Mutating a nanobody against a Streptomycetaceae deaminase

The target was a deaminase from Streptomycetaceae, or possibly one domain of it: MPHTVSTLLVDRTVYTQSNVLGEGDPELHSAVQEFLDGLPPYQREPFAARCAETGLISDVLHRLDEQRGDGGEITLDEARPHFAESWISSIAVRPDDEQEHGKPVAPCRSCAALLAELGVEVVEVGQR

The starting binder was a nanobody of 112 residues: EVQLVESGGGLVQAGGSLRLSCVASGIISSYNFMAWYRQPPGNERDWVATIVKERSKYADSVKGRFTVSRDNAKNTLYLQMNSLEPEDTATYYCWDQLNIIWGQGTLVTVSS

Folding the sequences together gives this model.
Amino acid sequence: MPHTVSTLLVDRTVYTQSNVLGEGDPELHSAVQEFLDGLPPYQREPFAARCAETGLISDVLHRLDEQRGDGGEITLDEARPHFAESWISSIAVRPDDEQEHGKPVAPCRSCAALLAELGVEVVEVGQR
Amino acid sequence: EVQLVESGGGLVQAGGSLRLSCVASGIISSYNFMAWYRQPPGNERDWVATIVKERSKYADSVKGRFTVSRDNAKNTLYLQMNSLEPEDTATYYCWDQLNIIWGQGTLVTVSS
């Protein structure tokens, strides 16, 4: 998988995360994992759980669970208002290739579906 | 790795203006997600403004008074601060998507 860094502005907080490299999938918030598992085949990417975008969304959802403090897990429907007017931007990390380093990276189709479900805007020139 | 150095802080009267600069040691592009933060004395660091490409967003407390901009040719991020209030007193830090290590910041003191 190519190196990417994604940054998410949600509410008044900026989150940043790289994609997961190597073997094994990270442990995602259940709402994210269920959404990815429920995607139709044409939207499924085998590496989606390792994308920076899914990790960022998962982290925000875990934080919302902590803020509620009721021991429950927030659903995507419950979380959607918290993502109102949110921005996400992803760029390539290529320290040895000056032409490619910092170029915008479009989200994969699974991550794009998750971002659209939450209403998060992808901020890049020439995006879909 | 990008290094960021903040400057332009100082003592200013309420209602005054300051322009902060943040010079990057590496190449920044119009797609880099960059931000300004501030840390008031005795408080946590707060988000102030974000710029990505040509778009910017501001914390409610500074909206209409502060403007973020950048000059990619000079690897410099700017924060124009107008109509300063005593509540704007803080150490100001810049931040870049590729570099999460905080610098020393630049102190802004707004006196009444």
């Amino acid at each position: 998988m190519p190196h990417t860094v994604s940054t998410l502005l949600v509410d008044r907080t900026v989150y940043t995360q790289s994609n997961v490299l190597g073997e094994g999938d990270p442990e995602l918030h259940s709402a994210v994992q269920e959404f990815l598992d429920g995607l139709p085949p044409y939207q499924r990417e085998p590496f989606a759980a390792r994308c920076a975008e899914t990790g960022l969304i998962s982290d925000v959802l875990h934080r919302l669970d902590e803020q509620r403090g009721d021991g429950g897990e927030i659903t995507l429907d419950e979380a959607r208002p918290h993502f109102a007017e949110s921005w996400i931007s992803s760029i390539a990390v290529r320290p040895d290739d000056e032409q490619e380093h910092g170029k915008p990276v479009a989200p994969c189709r699974s991550c794009a579906a998750l971002l659209a479900e939450l209403g998060v805007e992808v901020v890049e020139v020439g995006q879909r | 790795e990008v290094q960021l150095v903040e400057s332009g802080g100082g003592l200013v009267q309420a209602g005054g203006s300051l322009r902060l600069s943040c010079v990057a040691s590496g190449i920044i592009s119009s797609y880099n997600f960059m931000a300004w933060y501030r840390q008031p004395p005795g408080n946590e660091r707060d988000w102030v403004a974000t710029i990505v490409k040509e778009r910017s967003k501001y914390a409610d407390s500074v909206k209409g008074r502060f403007t973020v901009s950048r000059d990619n040719a000079k690897n410099t991020l700017y924060l124009q601060m107008n109509s300063l209030e005593p509540e704007d007193t803080a150490t100001y830090y810049c931040w870049d998507q590729l570099n999460i290590i905080w610098g020393q910041g630049t102190l802004v003191t707004v006196s009444s």

All structures and outcomes described here were computed, not measured. Residues are numbered sequentially along each chain, without an antibody numbering scheme.

The site was a set of strands bordered by loops. The target's Leu9, Val14, Trp87, Ile91, Val123 and Val125 offered a largely hydrophobic surface, interrupted by the hydroxyl groups of Thr7, Thr16 and Ser89. The loops carried charged residues, including Arg12, Glu85 and Glu121.

The starting nanobody used all three of its binding loops: Tyr31 and Phe33 in CDR1, Thr50, Val52, Lys53, Arg55 and Lys57 in CDR2, and Trp95, Gln97 and Leu98 in CDR3. Its framework added Tyr37 and Trp47. Each mutant was made from, and compared with, the best design so far, called the parent.

The first mutant combined Phe33Trp in CDR1 with Arg55Ile in CDR2 and was predicted to bind far worse. In the parent, Phe33 lay against the target's Thr7, Leu9 and Val14, while Arg55 rested on Trp87 and formed a salt bridge with Glu121. The mutant could not be placed reliably on the target, so its contacts were unknown. Tryptophan may have been too bulky, and isoleucine cannot form a salt bridge, but the two effects could not be separated. Neither mutation was kept.

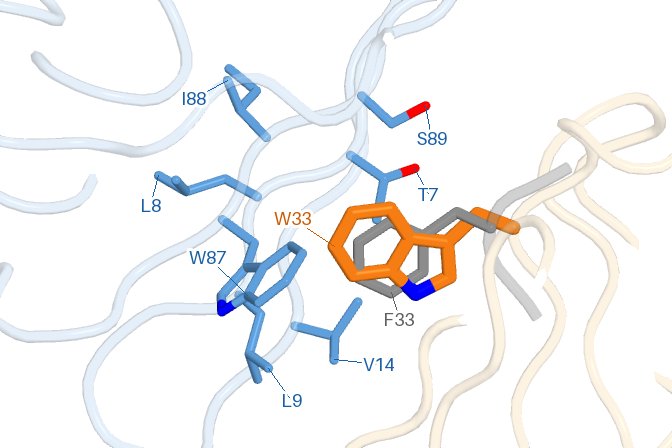
Phe33Trp is shown with the old side chain in gray, the new one in orange and target residues, including Thr7, Leu9, Val14 and Trp87, in blue. Throughout, dashed lines are the polar contacts of just the one model drawn; some don't hold up in repeat predictions, and the text doesn't count them.

Ser29Pro in CDR1, paired with Thr50Asp in CDR2, ranked far worse and was discarded. Ser29 had only grazed the target's Gly102, whereas Thr50 had sat against Leu9 and Trp87. No dependable binding mode emerged. Burying a carboxylate beside hydrophobic side chains is usually costly, and proline restricts the shape of a loop, so either mutation could have been responsible.

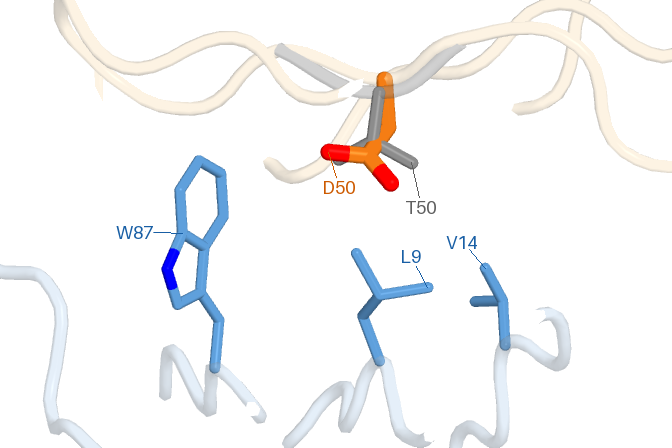
Thr50Asp is overlaid on the parent's pose beside target Leu9, Val14 and Trp87.

With Ser30Asp in CDR1 and Ser56Thr in CDR2, the design ranked about the same. Neither serine nor aspartate at position 30 held a steady contact, and threonine at 56 brushed the target's Trp87 just as serine had. Elsewhere, the backbone of binder Tyr31 gained a hydrogen bond to target Ser89, and binder Arg55 reached Val123, without evident benefit. Both mutated positions seemed peripheral, and the parent was retained.

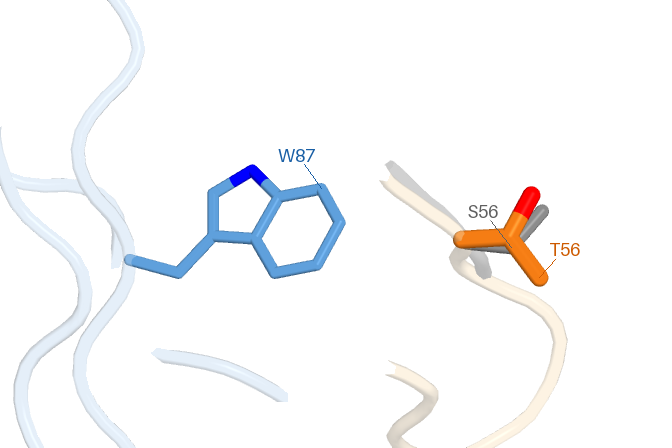
Ser56Thr is shown next to target Trp87.

The single CDR1 mutation Phe33Ser was predicted to bind worse. Serine still touched the target's Thr7 but no longer reached Leu9 or Val14. The surrounding contacts shifted too: among other changes, binder Trp47 moved from Leu9 to Val14, Trp95 lost Thr7, and Asn32 settled against Ile91. A small polar side chain probably left bare a hydrophobic patch that the ring had covered, and the rearrangement did not make up for it. Phe33 stayed.

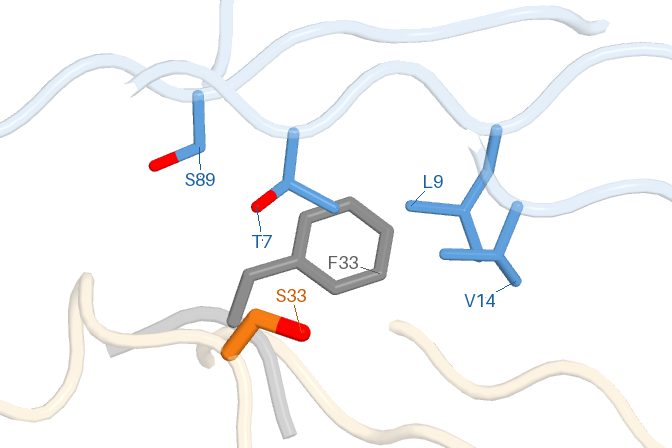
Phe33Ser is shown among target Thr7, Leu9, Val14 and Ser89.

Asn32Asp in CDR1, together with Ser56Thr, ranked far worse. The original residues had made only glancing contact, Asn32 with the target's Ile91 and Ser56 with Trp87, yet the mutant had no convincing placement. Such light contacts did not explain the result. Ser56Thr had been tolerated in another pairing, which raised the possibility that a new charge near Ile91 was unfavorable, but Asn32Asp was not tested alone. The pair was dropped.

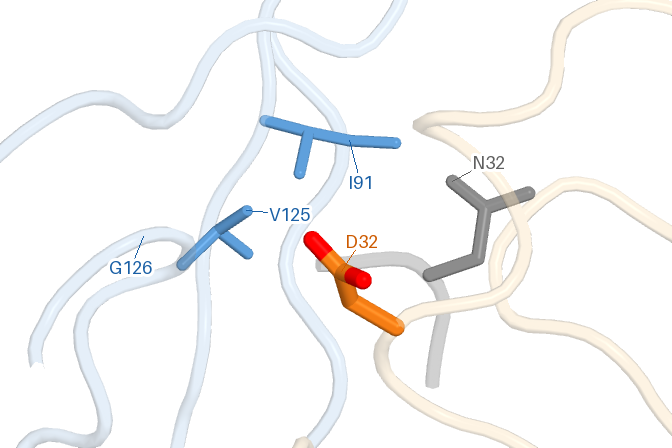
Asn32Asp is shown with target Ile91, Val125 and Gly126.

In CDR3, Gln97Leu gave a mutant predicted to bind far worse. Gln97 had hydrogen-bonded to the target's Thr7 and to the backbone of Val5 and Ser89, while also lying against Val5, Thr7 and Ile91. Leucine is of similar size, but its side chain can neither donate nor accept a hydrogen bond, and no reliable complex was obtained. The likely lesson was that this spot needed a polar partner despite its hydrophobic surroundings. The parent kept its glutamine.

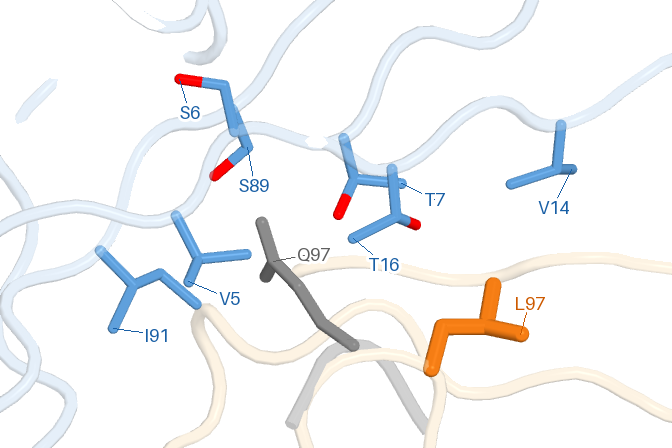
Gln97Leu is shown with target residues including Val5, Thr7, Ser89 and Ile91.

The mutant carrying Phe33Leu and Arg55Phe ranked far worse and was set aside. Its position on the target was too uncertain for contacts to be read. Leucine offered less surface than Phe33 to the target's Thr7, Leu9 and Val14. Phenylalanine at 55 could in principle have stacked on Trp87, but could not replace the arginine's charge pairing with Glu121. Either loss might have mattered.

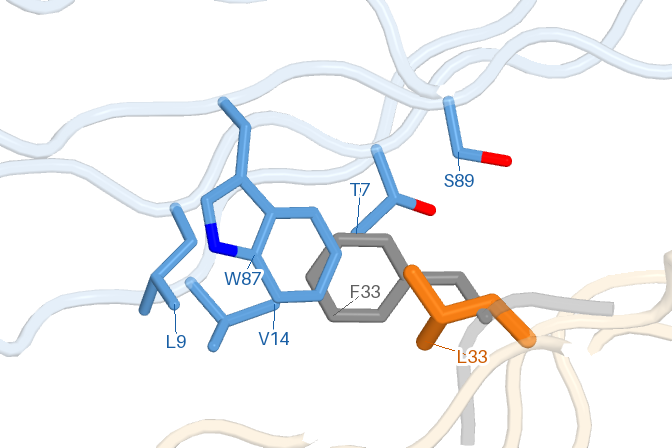
Phe33Leu is shown facing target Thr7, Leu9, Val14, Trp87 and Ser89.

Ser29Thr in CDR1, combined with Thr50Ile in CDR2, was predicted to bind better. Thr29 skimmed the target's Gly102 as serine had. Ile50 kept the contact with Leu9 but gave up the one with Trp87. Meanwhile, binder Trp47 gained a hydrogen bond to the backbone of target Arg12, and binder Tyr31 lost Val125. Isoleucine retains threonine's branched shape without the hydroxyl, which plausibly suited Leu9 and would fit the poor showing of the mutant with aspartate here. Neither mutation was isolated, however, so the gain belonged to the pair. This mutant became the parent.

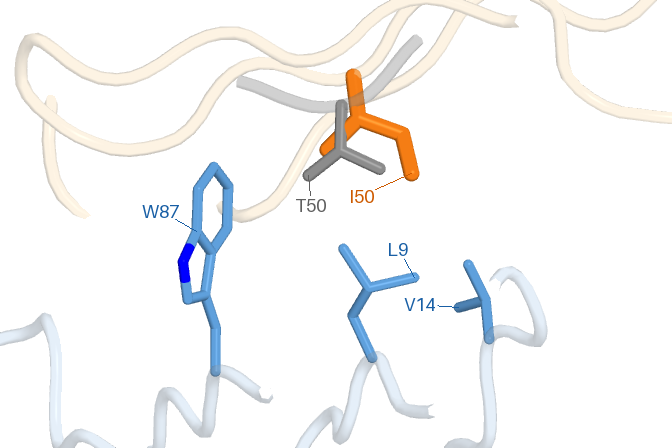
Thr50Ile is shown beside target Leu9, Val14 and Trp87.

On this background, Phe33Ile with the CDR2 mutation Lys53Pro ranked far worse. In the new parent, Phe33 contacted the target's Thr7 and Lys53 contacted Val123. The mutant yielded no trustworthy arrangement. A branched isoleucine may have fitted poorly where a flat ring had been, or proline may have distorted CDR2. Neither was carried forward.

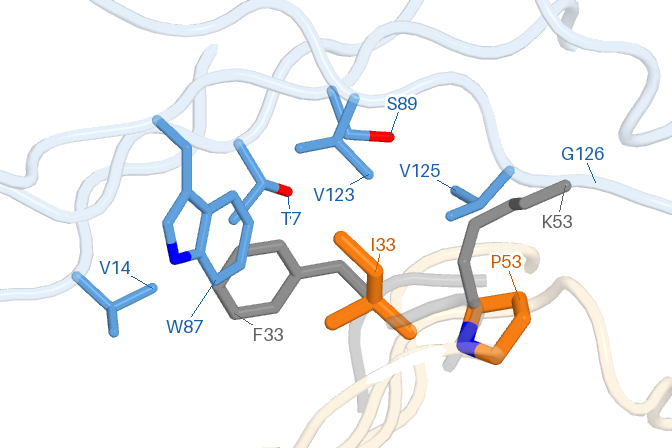
Phe33Ile and Lys53Pro are shown with target residues including Thr7, Val14, Val123 and Val125.

Tyr31Val in CDR1 and Gln97Val in CDR3 were together predicted to bind far worse. Tyr31 had leaned on the target's Pro104, and Gln97 had hydrogen-bonded to Thr7 and the Ser89 backbone while touching Ile91. No binding mode could be assigned with confidence. Valine is shorter than both residues and lacks their polar groups. The result agreed with Gln97Leu, although losing the tyrosine ring may also have contributed. The parent was unchanged.

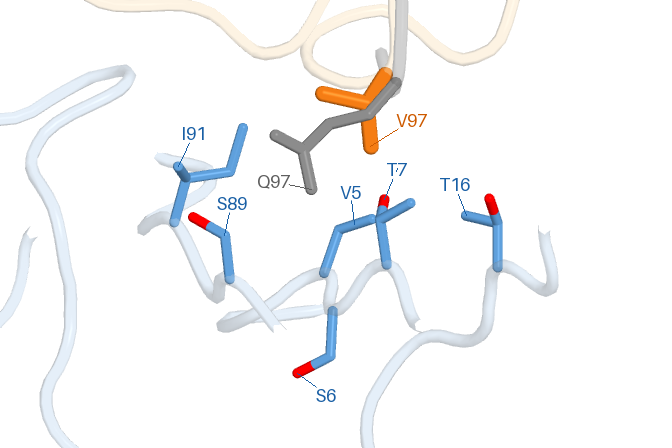
Gln97Val is shown near target residues including Val5, Thr7, Ser89 and Ile91.

Lys53Gly, alone in CDR2, ranked better. Lysine had rested on the target's Val123, whereas glycine came only lightly against Val123 and Val125. The added contacts were in CDR1, where binder Tyr31 regained Val125 and Phe33 reached Ser89. Removing a long, charged side chain from beside these valines may have let the nanobody settle more comfortably, or glycine's flexibility may have eased the loop. A residue can touch the target and still cost more than it contributes. Gly53 joined Thr29 and Ile50 in the new parent.

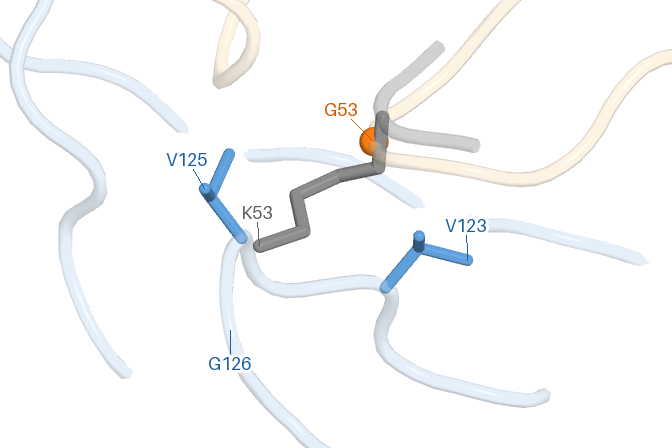
Lys53Gly is shown opposite target Val123, Val125 and Gly126.

Combining Ile27Val in CDR1 with Lys57Ala in CDR2 gave a mutant predicted to bind worse. Position 27 lost its faint contact with the target's Glu98. Lys57 had stretched across Leu9 and Trp87 and hydrogen-bonded to the backbone of Glu85, but alanine scarcely reached the first two and lost the bond. Binder Phe33 also shifted from Leu9 to Trp87, while Trp47 and Ile50 picked up Val14. Lysine's hydrocarbon stem and polar tip seemed well suited to this spot, though Ile27Val could have shared the blame. Both mutations were rejected.

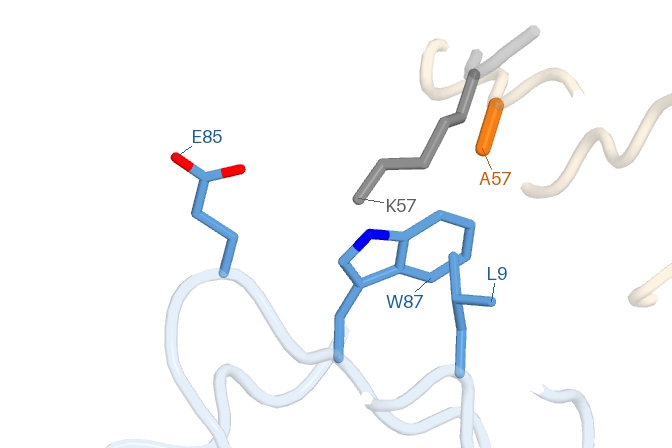
Lys57Ala is shown with target Leu9, Glu85 and Trp87.

Phe33Leu, this time by itself, ranked far worse. The parent's ring spanned the target's Thr7, Leu9, Val14 and Ser89, and leucine retained only Thr7. Binder Trp95 lost Thr7, as it had with Phe33Ser. New contacts elsewhere, including a salt bridge from binder Asp60 to target Arg12, did not compensate. Hydrophobicity alone therefore seemed insufficient, and the ring's flat shape and reach probably mattered. The contacts did not explain why leucine cost more than serine had in an earlier parent. Phe33 was retained.

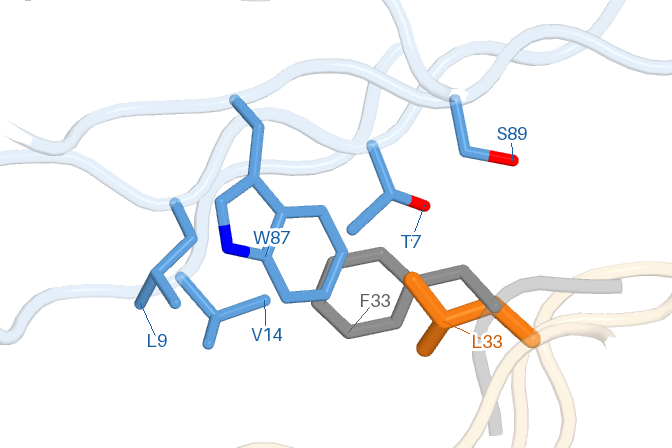
Phe33Leu is shown amid target Thr7, Leu9, Val14, Trp87 and Ser89.

Ile27Leu left predicted binding essentially unchanged. Leucine grazed the target's Glu98 just as isoleucine had, and no other contacts changed. This edge of CDR1 appeared indifferent to the exchange of two equally sized hydrophobic residues, so the parent stood.

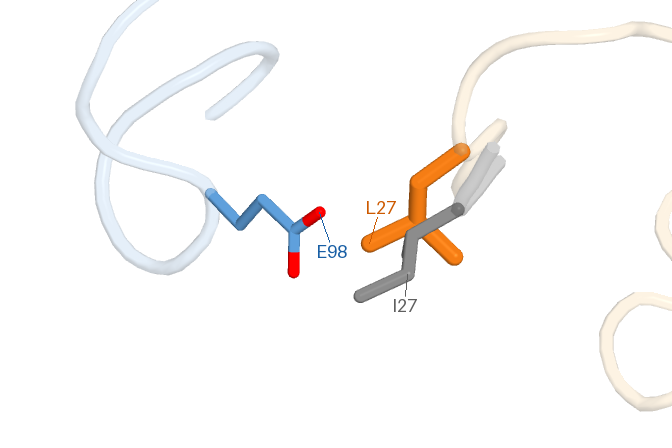
Ile27Leu is shown beside target Glu98.

The CDR1 double mutant with Ile27Val and Ser30Asp ranked worse. Val27 had no steady contact in place of the light touch on target Glu98. Asp30 pressed more closely on Val125 than serine had, and binder Gln97 gained a hydrogen bond to the Val5 backbone. A carboxylate against valine may have been unfavorable. Equally, both mutants containing Ile27Val had fallen behind their parent, so shortening that residue may have affected the loop. The cause remained unresolved, and neither mutation was kept.

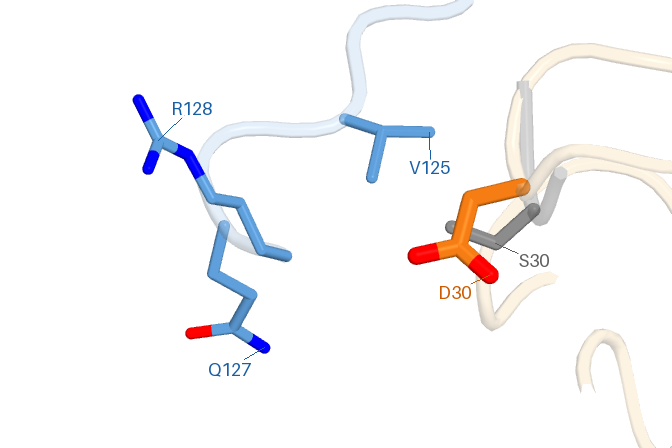
Ser30Asp is shown with target Val125, Gln127 and Arg128.

The Gln97Tyr mutant was predicted to bind worse. Glutamine's hydrogen bonds to the target's Thr7 and Ser89 disappeared, as did its contact with Ile91, and tyrosine lay against Val14 instead. Nearby, binder Trp95 lost Thr7 and Thr16. Despite its hydroxyl, the larger ring apparently could not reproduce the amide's geometry and disturbed its neighbor. Gln97 remained.

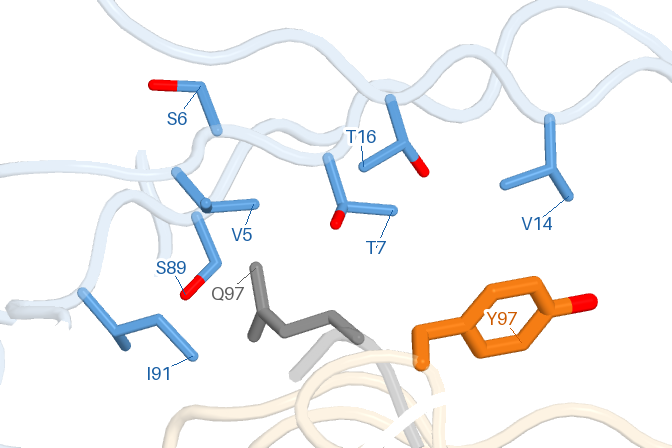
Gln97Tyr is shown among target residues including Thr7, Val14, Thr16, Ser89 and Ile91.

Glu54Ile in CDR2 ranked about level with the parent. Glutamate had only just reached the target's Arg128, and isoleucine made no lasting contact. Binder Phe33 lost Ser89 without an evident penalty. The proximity of opposite charges at this edge had probably contributed little, and the mutation was not adopted.

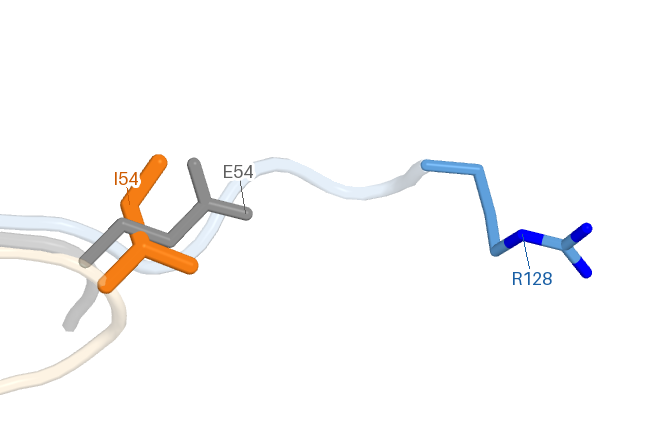
Glu54Ile is shown near target Arg128.

The best design overall carried Ser29Thr, Thr50Ile and Lys53Gly. It ranked far better than the starting nanobody, although its interface was predicted with only moderate confidence.

Its sequence was: EVQLVESGGGLVQAGGSLRLSCVASGIITSYNFMAWYRQPPGNERDWVAIIVGERSKYADSVKGRFTVSRDNAKNTLYLQMNSLEPEDTATYYCWDQLNIIWGQGTLVTVSS

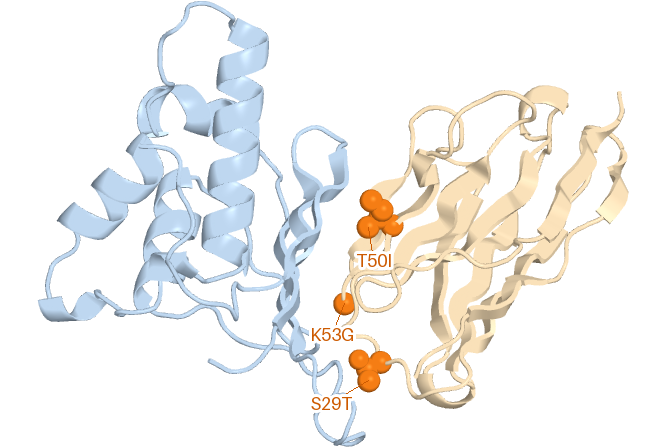
The whole final complex is shown with the target in pale blue, the binder in pale orange and the side chains that differ from the start as orange spheres.

Against this target, the predictions favored hydrophobic coverage of the strands together with well-placed hydrogen bonds. The clearest preferences were for phenylalanine at binder position 33, covering target Thr7, Leu9 and Val14, and glutamine at 97, bonding to Thr7 and Ser89. Binder Tyr31, Trp47, Val52, Trp95 and Leu98 supplied the surrounding packing, though none was mutated alone.

In CDR2, the predictions favored glycine over lysine at 53. On the weaker evidence of double mutants, they also favored a nonpolar isoleucine at 50 against target Leu9, and long, positively charged residues at 55 and 57, which lay on Trp87 while reaching Glu121 and the Glu85 backbone. They disfavored a smaller, nonaromatic residue at 33 and loss of the amide at 97. Mutants with aspartate at 32 or 50, proline at 29 or 53, or valine at 27 also fared poorly, always alongside another mutation. Lightly engaged positions such as 54 and 56 could accept a change, but offered no predicted gain.